The target was trafficking protein particle complex subunit 6A from Sciuridae.

Target sequence: MADAVLFEFLHTEMVAELWTPDPDPGSGGQKTCPSVLESMGFRVGQALGERLPRDTPAFREELDVLKFLCKDLWVAVFQKQMDGLRTNHQGTYVLQDNSFPLLVPMASGLQYLEEAPKFLAFTCGLLCGALHTLGFQSLVTASVAALPACKFQVVIQKP

Starting nanobody, numbered sequentially along the chain: EVQLVESGGGLVQPGGSLRLSCAASGRIFSNSPMAWYRQAPGKGRELVAGIGAFGRTEYADSVKGRFTISRDNAKNTLYLQMNSLRPEDTAVYYCAASAKIVYGALPFRESFFDYWGQGTLVTVSS

Predicted complex (target, then binder):
Amino acid sequence: MADAVLFEFLHTEMVAELWTPDPDPGSGGQKTCPSVLESMGFRVGQALGERLPRDTPAFREELDVLKFLCKDLWVAVFQKQMDGLRTNHQGTYVLQDNSFPLLVPMASGLQYLEEAPKFLAFTCGLLCGALHTLGFQSLVTASVAALPACKFQVVIQKP
Amino acid sequence: EVQLVESGGGLVQPGGSLRLSCAASGRIFSNSPMAWYRQAPGKGRELVAGIGAFGRTEYADSVKGRFTISRDNAKNTLYLQMNSLRPEDTAVYYCAASAKIVYGALPFRESFFDYWGQGTLVTVSS
Repeated sequence: MADAVLFEFLHTEMVAELWTPDPDPGSGGQKTCPSVLESMGFRVGQALGERLPRDTPAFREELDVLKFLCKDLWVAVFQKQMDGLRTNHQGTYVLQDNSFPLLVPMASGLQYLEEAPKFLAFTCGLLCGALHTLGFQSLVTASVAALPACKFQVVIQKP
Repeated sequence: EVQLVESGGGLVQPGGSLRLSCAASGRIFSNSPMAWYRQAPGKGRELVAGIGAFGRTEYADSVKGRFTISRDNAKNTLYLQMNSLRPEDTAVYYCAASAKIVYGALPFRESFFDYWGQGTLVTVSS
């Protein structure tokens, strides 16, 4: 509980400090703020992908790695497991958290759904970084239909 | 409830240009993805271009460098500028929008899109 609360506070301050409110994004580019948070998440995810599997059995197949993300990694970071894991068995996975801790504080305000993306950047990087260390290149998409639930679509890219 | 209405389709000669517009009625969040899809006769519907949060764009390989997607959130309107048109671009073009807030790589499937327009025909022939 204390570690989860500390991370939540730290993440909130990271978003506040690193997210620049620029309403004019310019042509052809993404704002640097989401890139910074995503990059930080990627590096933390790489480290978690190296450290955490030392205490788990070797992965036999791709699905085992996604189960590790939903269980061991999610417990290490958020002190809970994902609520669902679905796959088309062709390299696409949907990881679901029905009460995602980083979105829970904004769920009490109905107008805050538009703000959700900045609270998803670090975690998308985290998933991507962990997968990269475990040997997979991936594309991660987070989606929110209703706060505080979040789905993470992970597409494993083939070499 | 959101309704999408496409306009700007028509007949054009190869090498010509068209600009498609998609006016949305109702609320679409600025961080919800919108896209253009197209369907040629006898073929499945395919992604042409998508636009997501913070101006992130994605294009089908066949249209890269020729087509430009943009959106005007104040007017609630999505655009597709189509240059250097080819006969292979002949199709009905559909505007699509999601009710979901999305971060990261743009959606890969039609299932991410909740609202669809009726389509506007683009014909490229001499």

All structures and binding changes were computed by a model assessing predicted interfaces, and none was measured.

In round 1, S30→Y in the binder's CDR1 was predicted to leave binding essentially unchanged. Serine had hydrogen-bonded to target E114 through both backbone and side chain. Tyrosine kept the backbone bond and replaced the other with packing against E114, apparently an even trade. The starting design remained the running best.

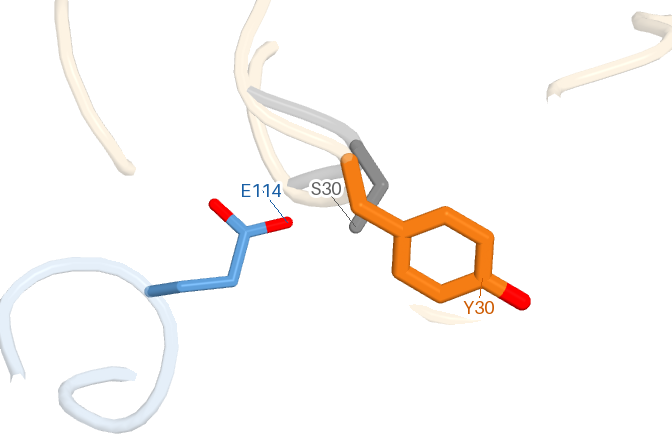
S30→Y beside target E114, with the old side chain in gray, the new one in orange and the target in blue. Dashes in these pictures mark polar contacts in a single prediction; some don't hold up in repeat predictions, and the text doesn't count them.

Round 2 combined R109→G and F112→Y in CDR3 and was computed to be neutral. The arginine had only grazed target T92, so glycine had little contact to lose, while tyrosine rested against target S143 more fully than phenylalanine had. Neither edit was kept.

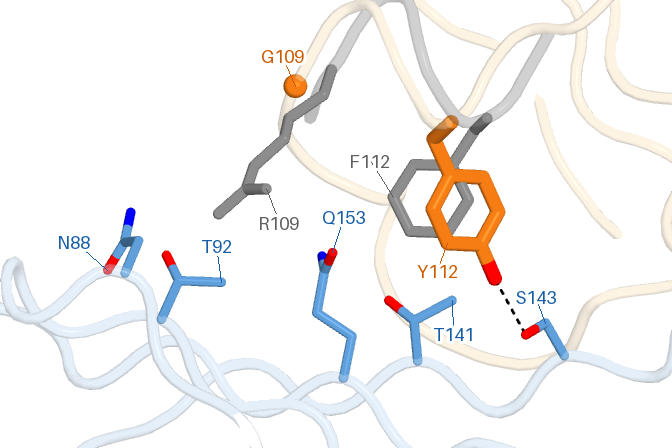
R109→G and F112→Y with target N88, T92, T141, S143 and Q153.

In round 3, G104→A and F108→I in CDR3 were predicted to impair binding. A104 gained a backbone hydrogen bond to target T141, binder P107 met target L139, and position 108 made no lasting contact before or after. These contacts did not explain the setback, and both edits were dropped.

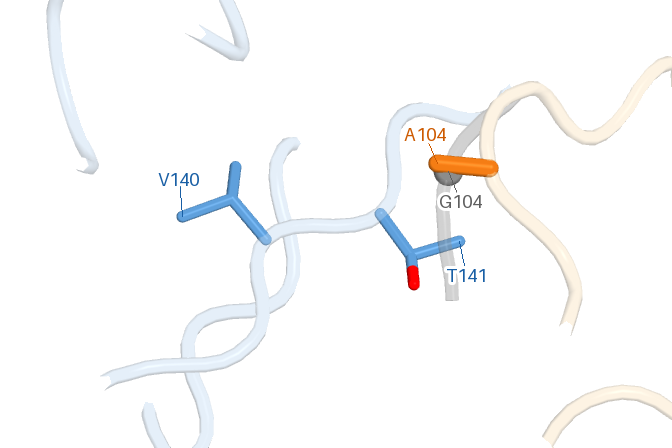
G104→A with target V140 and T141.

Round 4 paired R56→Q in CDR2 with F108→W in CDR3 and was predicted to destabilize the complex. Neither position steadily engaged the target in either design. However, binder S30 lost both hydrogen bonds to target E114, and binder N31 lost its packing against target P117, suggesting an indirect disturbance of CDR1. The pair was discarded.

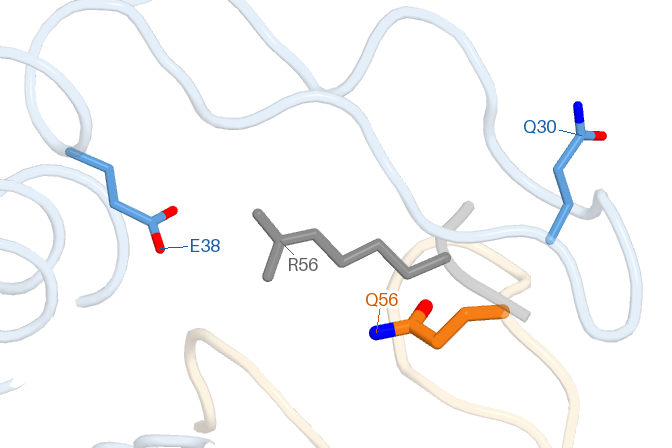
R56→Q with target Q30 and E38.

In round 5, Y103→N in CDR3 was computed to be strongly unfavorable. The tyrosine had lain against target P34, E38, P117, L120, A121 and C124, hydrogen-bonded to E38 and the P34 backbone, and paired its own backbone with that of target A142. The variant could not be placed reliably on the target and was rejected. The starting interface probably depended on this large ring as an anchor.

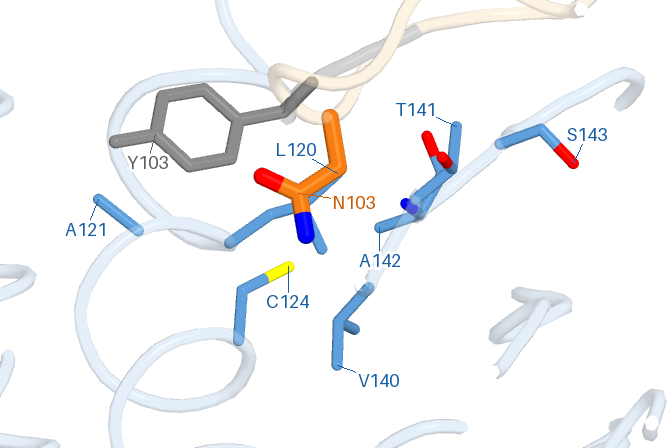
Y103→N laid onto the earlier design's pose, with target L120, A121, C124 and V140 to S143.

Round 6 introduced F54→I in CDR2, with no appreciable change in predicted binding. Phenylalanine had contacted target W19, P34 and P117, whereas isoleucine lay against target D22. A new salt bridge between binder R27 and target E114 may have offset the lost packing.

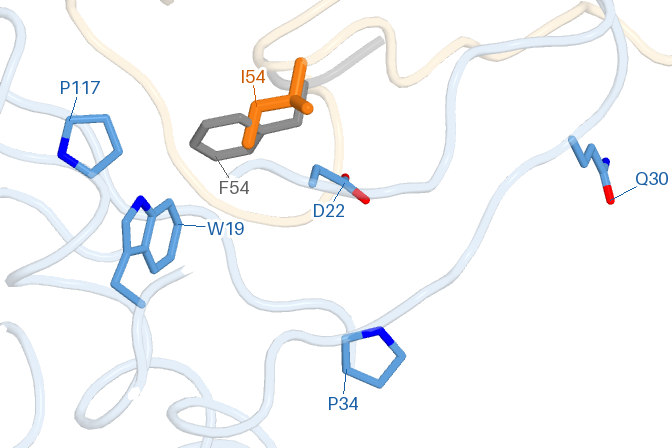
F54→I with target W19, D22, P34 and P117.

In round 7, F54→A was computed to be neutral. Alanine gave up the ring's contacts and only brushed target P23, while binder R27 again bridged to target E114. Tolerance of so small a side chain suggested that the ring was dispensable.

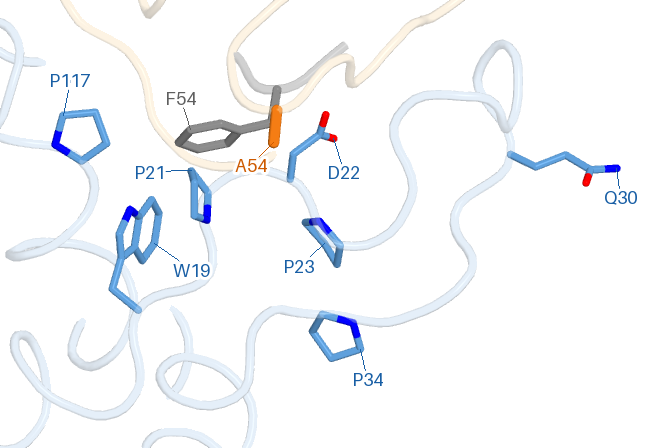
F54→A with target W19, P23, P34 and P117.

F54→L, in round 8, was predicted neither to improve nor to impair binding. Leucine preserved hydrophobic contact with target W19 and reached target P21 in place of P34 and P117.

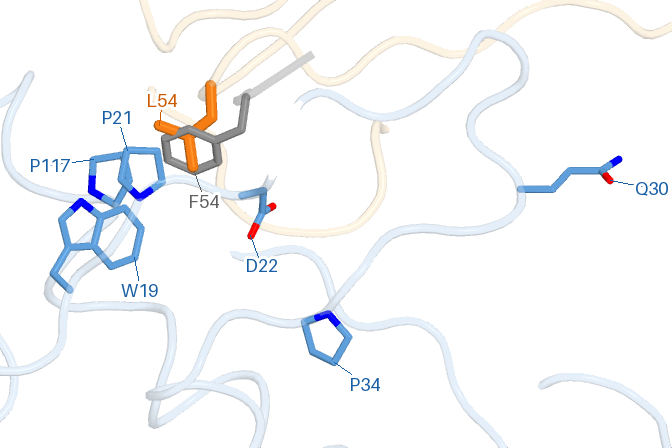
F54→L with target W19, P21, P34 and P117.

Round 9 tested F54→Y, which left the predicted stability of the complex about the same. Of the original target partners, tyrosine retained only W19. Position 54 thus appeared to accept small, aliphatic and aromatic side chains alike. None of these edits was carried forward, and the starting design was still the running best.

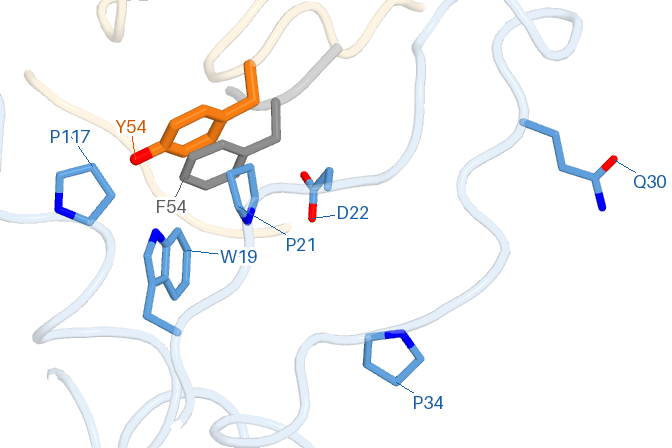
F54→Y with target W19, P34 and P117.

In round 10, K100→E and V102→A in CDR3 were together predicted to improve binding. Lysine had simply rested on target A145, whereas glutamate lay along target S143, V144 and A145, hydrogen-bonded to S143 and formed a salt bridge with target K151. A102 packed against S143, which valine had only skimmed, and binder F112 gained contact with target T141. Replacing a positive charge with a negative one near K151 was a plausible source of the gain, although this round did not separate the edits. The double variant became the running best.

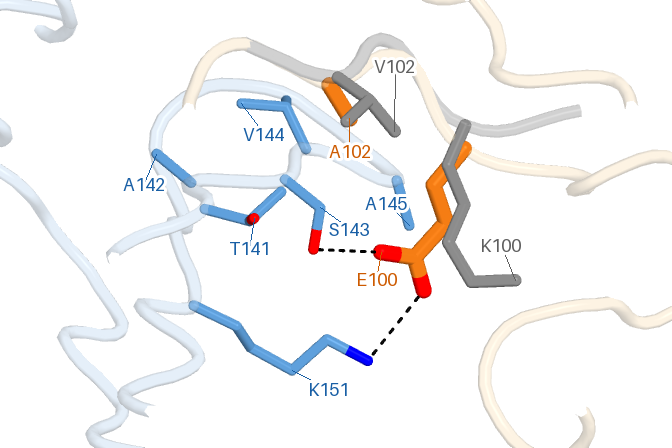
K100→E and V102→A with target T141 to A145 and K151.

Round 11 made F29→L in CDR1, which was predicted to stabilize the complex. Leucine packed against the same helical target residues as phenylalanine, L113 and E114. Elsewhere, binder N31 and Y103 lost packing against target P117 and L120, respectively. The smaller hydrophobic side chain may have fitted the helix surface better, but the contacts alone did not account for the gain. L29 joined the running best.

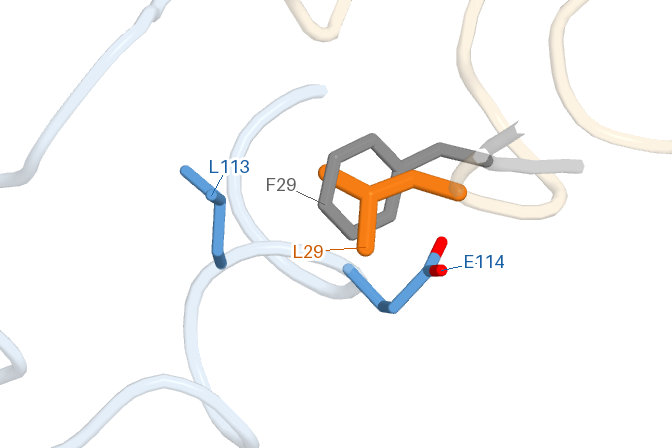
F29→L with target L113 and E114.

In round 12, L29→N with E100→M was computed to be neutral. The polar asparagine made only marginal contact with target L113 and E114. Methionine stayed against target V144 and A145 but lacked the bonds to S143 and K151. Binder S30 and N31 also lost hydrogen bonds to E114, although N31 regained target P117. The contacts left it unclear why these losses cost so little, and the result cautioned against treating the salt bridge as essential. Neither edit was retained.

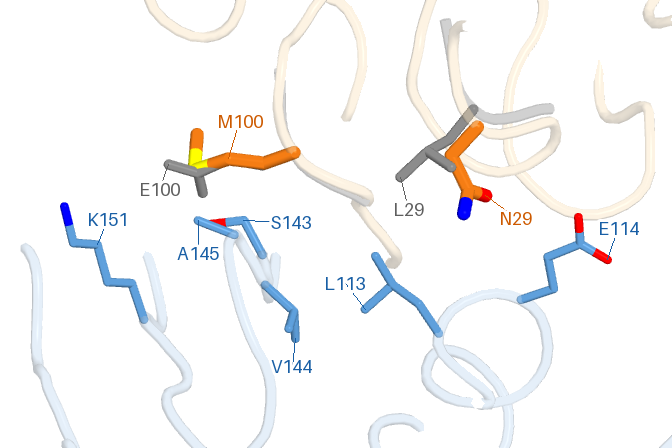
L29→N and E100→M with target L113, E114, S143 to A145 and K151.

S30→N, in round 13, made little difference to predicted binding. Asparagine kept both hydrogen bonds to target E114 and added packing against it, while the neighboring binder N31 lost hydrogen bonds to the same glutamate. Contact with E114 seemed merely to have been redistributed, and S30 was kept.

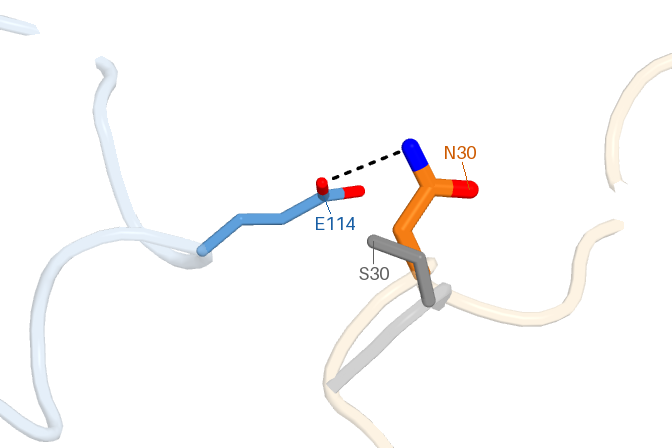
S30→N with target E114.

Round 14 combined P107→N and F112→Q in CDR3 and was computed to be unfavorable. Position 107 stayed at the fringe of the interface, but glutamine scarcely reached target T141 and Q153, against which the phenyl ring had lain. Binder L106 lost its packing with target L139 and its backbone hydrogen bond to T141, and binder I101 lost contact with target E114. Gains elsewhere, including a salt bridge from binder R56 to target D22, evidently did not compensate. Either edit could have loosened the loop from the target's strands, and both were dropped.

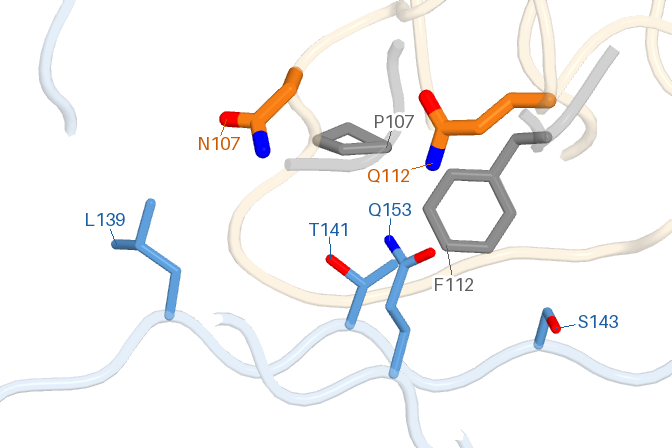
P107→N and F112→Q with target L139, T141, S143 and Q153.

In round 15, A102→V was predicted to improve binding greatly. The restored valine touched target T141, A142 and S143 only lightly, much as alanine had touched the latter two, so the contacts did not explain the size of the effect. As a β-branched residue, valine may have favored the extended backbone with which CDR3 paired to the target strand. The result also suggested that the gain in round 10 had come from K100→E. This variant became the running best.

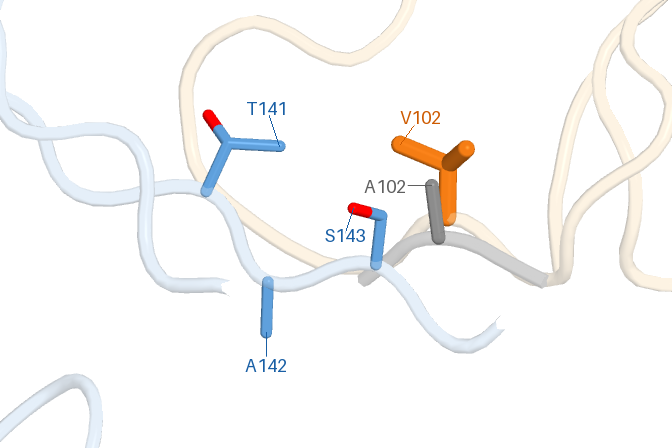
A102→V with target T141, A142 and S143.

Round 16 applied Y103→N to the new running best, and the edit was computed to be neutral. Asparagine kept the backbone pairing with target A142 and contact with P117, but lost the tyrosine's packing against target W19 and A121 and its hydrogen bond to E38. The contrast with round 5 suggested that the now broader CDR3 interface could hold the pose without the ring. Y103 stayed in the running best.

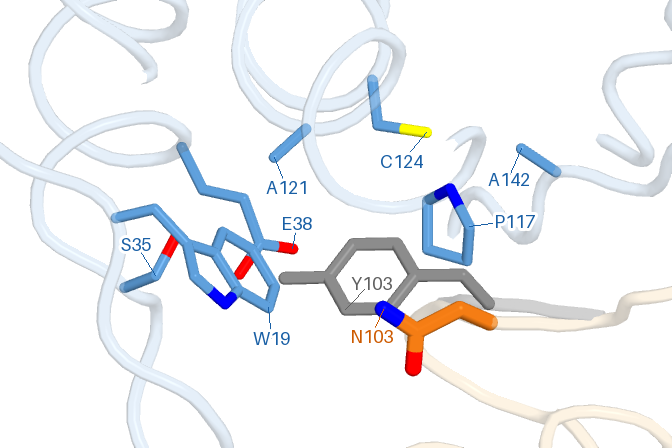
Y103→N with target W19, E38, P117, A121 and A142.

In round 17, P107→K was predicted to destabilize the complex markedly. Proline had only grazed target T141, whereas lysine packed against target L139. The adjacent binder L106 lost its contacts with target L139 and V155 and its backbone hydrogen bond to T141, although binder Y103 gained packing against target L120 and C124. As in round 14, replacing the proline coincided with lost L106 contacts, suggesting that its rigid ring positioned the leucine. The edit was rejected.

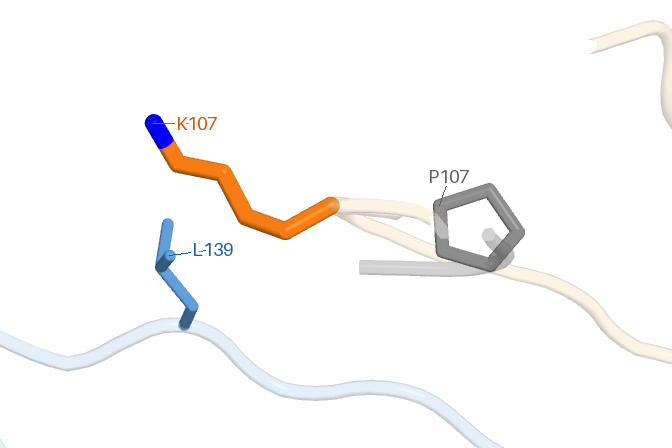
P107→K beside target L139, with the old binder laid onto the new pose.

Round 18 tested R109→S, which was predicted to impair binding severely. In the running best, arginine hydrogen-bonded to target T92 and Q153, while the much shorter serine made no sustained contact. Removing the arginine had been tolerated alongside F112→Y in round 2, when it had yet to form these bonds, so its value probably depended on how the loop was seated. R109 was retained.

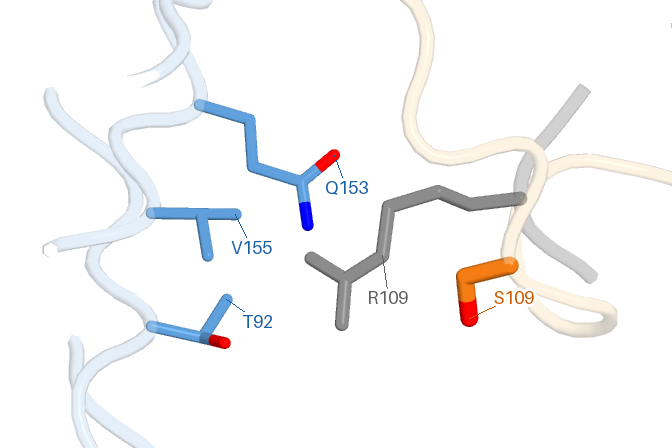
R109→S with target T92, Q153 and V155.

The best design overall came from round 15. It differed from the start only by F29→L and K100→E and was predicted to bind far better, with a confidently modelled interface.

Final sequence: EVQLVESGGGLVQPGGSLRLSCAASGRILSNSPMAWYRQAPGKGRELVAGIGAFGRTEYADSVKGRFTISRDNAKNTLYLQMNSLRPEDTAVYYCAASAEIVYGALPFRESFFDYWGQGTLVTVSS

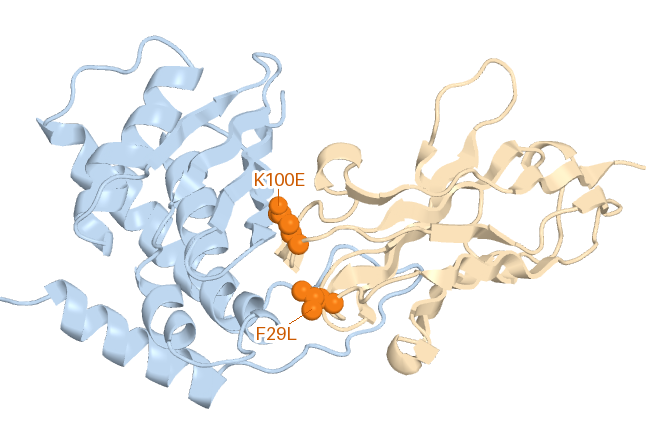
The final complex, with the target in pale blue, the binder in pale orange and the side chains that differ from the start as orange spheres.

The predictions favored a CDR3 laid along the target's strand, with binder I101, Y103 and A105 pairing backbone to backbone with target V144, A142 and V140. Within this stretch, they preferred valine to alanine at 102 and, apparently, glutamate to lysine at 100 near target K151, although methionine was tolerated in a paired edit. Tyrosine at 103 reached the target's helices and mattered greatly in the starting design but little in the improved one. Further along the loop, the favored arrangement had a hydrophobic L106 against target L139 and V155, proline at 107, a long hydrogen-bond donor at 109 reaching target T92 and Q153, and possibly an aromatic ring at 112.

In CDR1, the predictions preferred leucine to phenylalanine at 29 against target L113 and E114, with polar residues at 30 and 31 bonding to E114. Binder positions 30 and 54 accepted every replacement tried. The changes to avoid were replacing P107, shortening R109 once it was engaged, and removing the Y103 ring from a less developed interface. Both paired edits involving binder F108 were also computed to be unfavorable, so sparse contact with the target was no guarantee that a residue could be changed freely.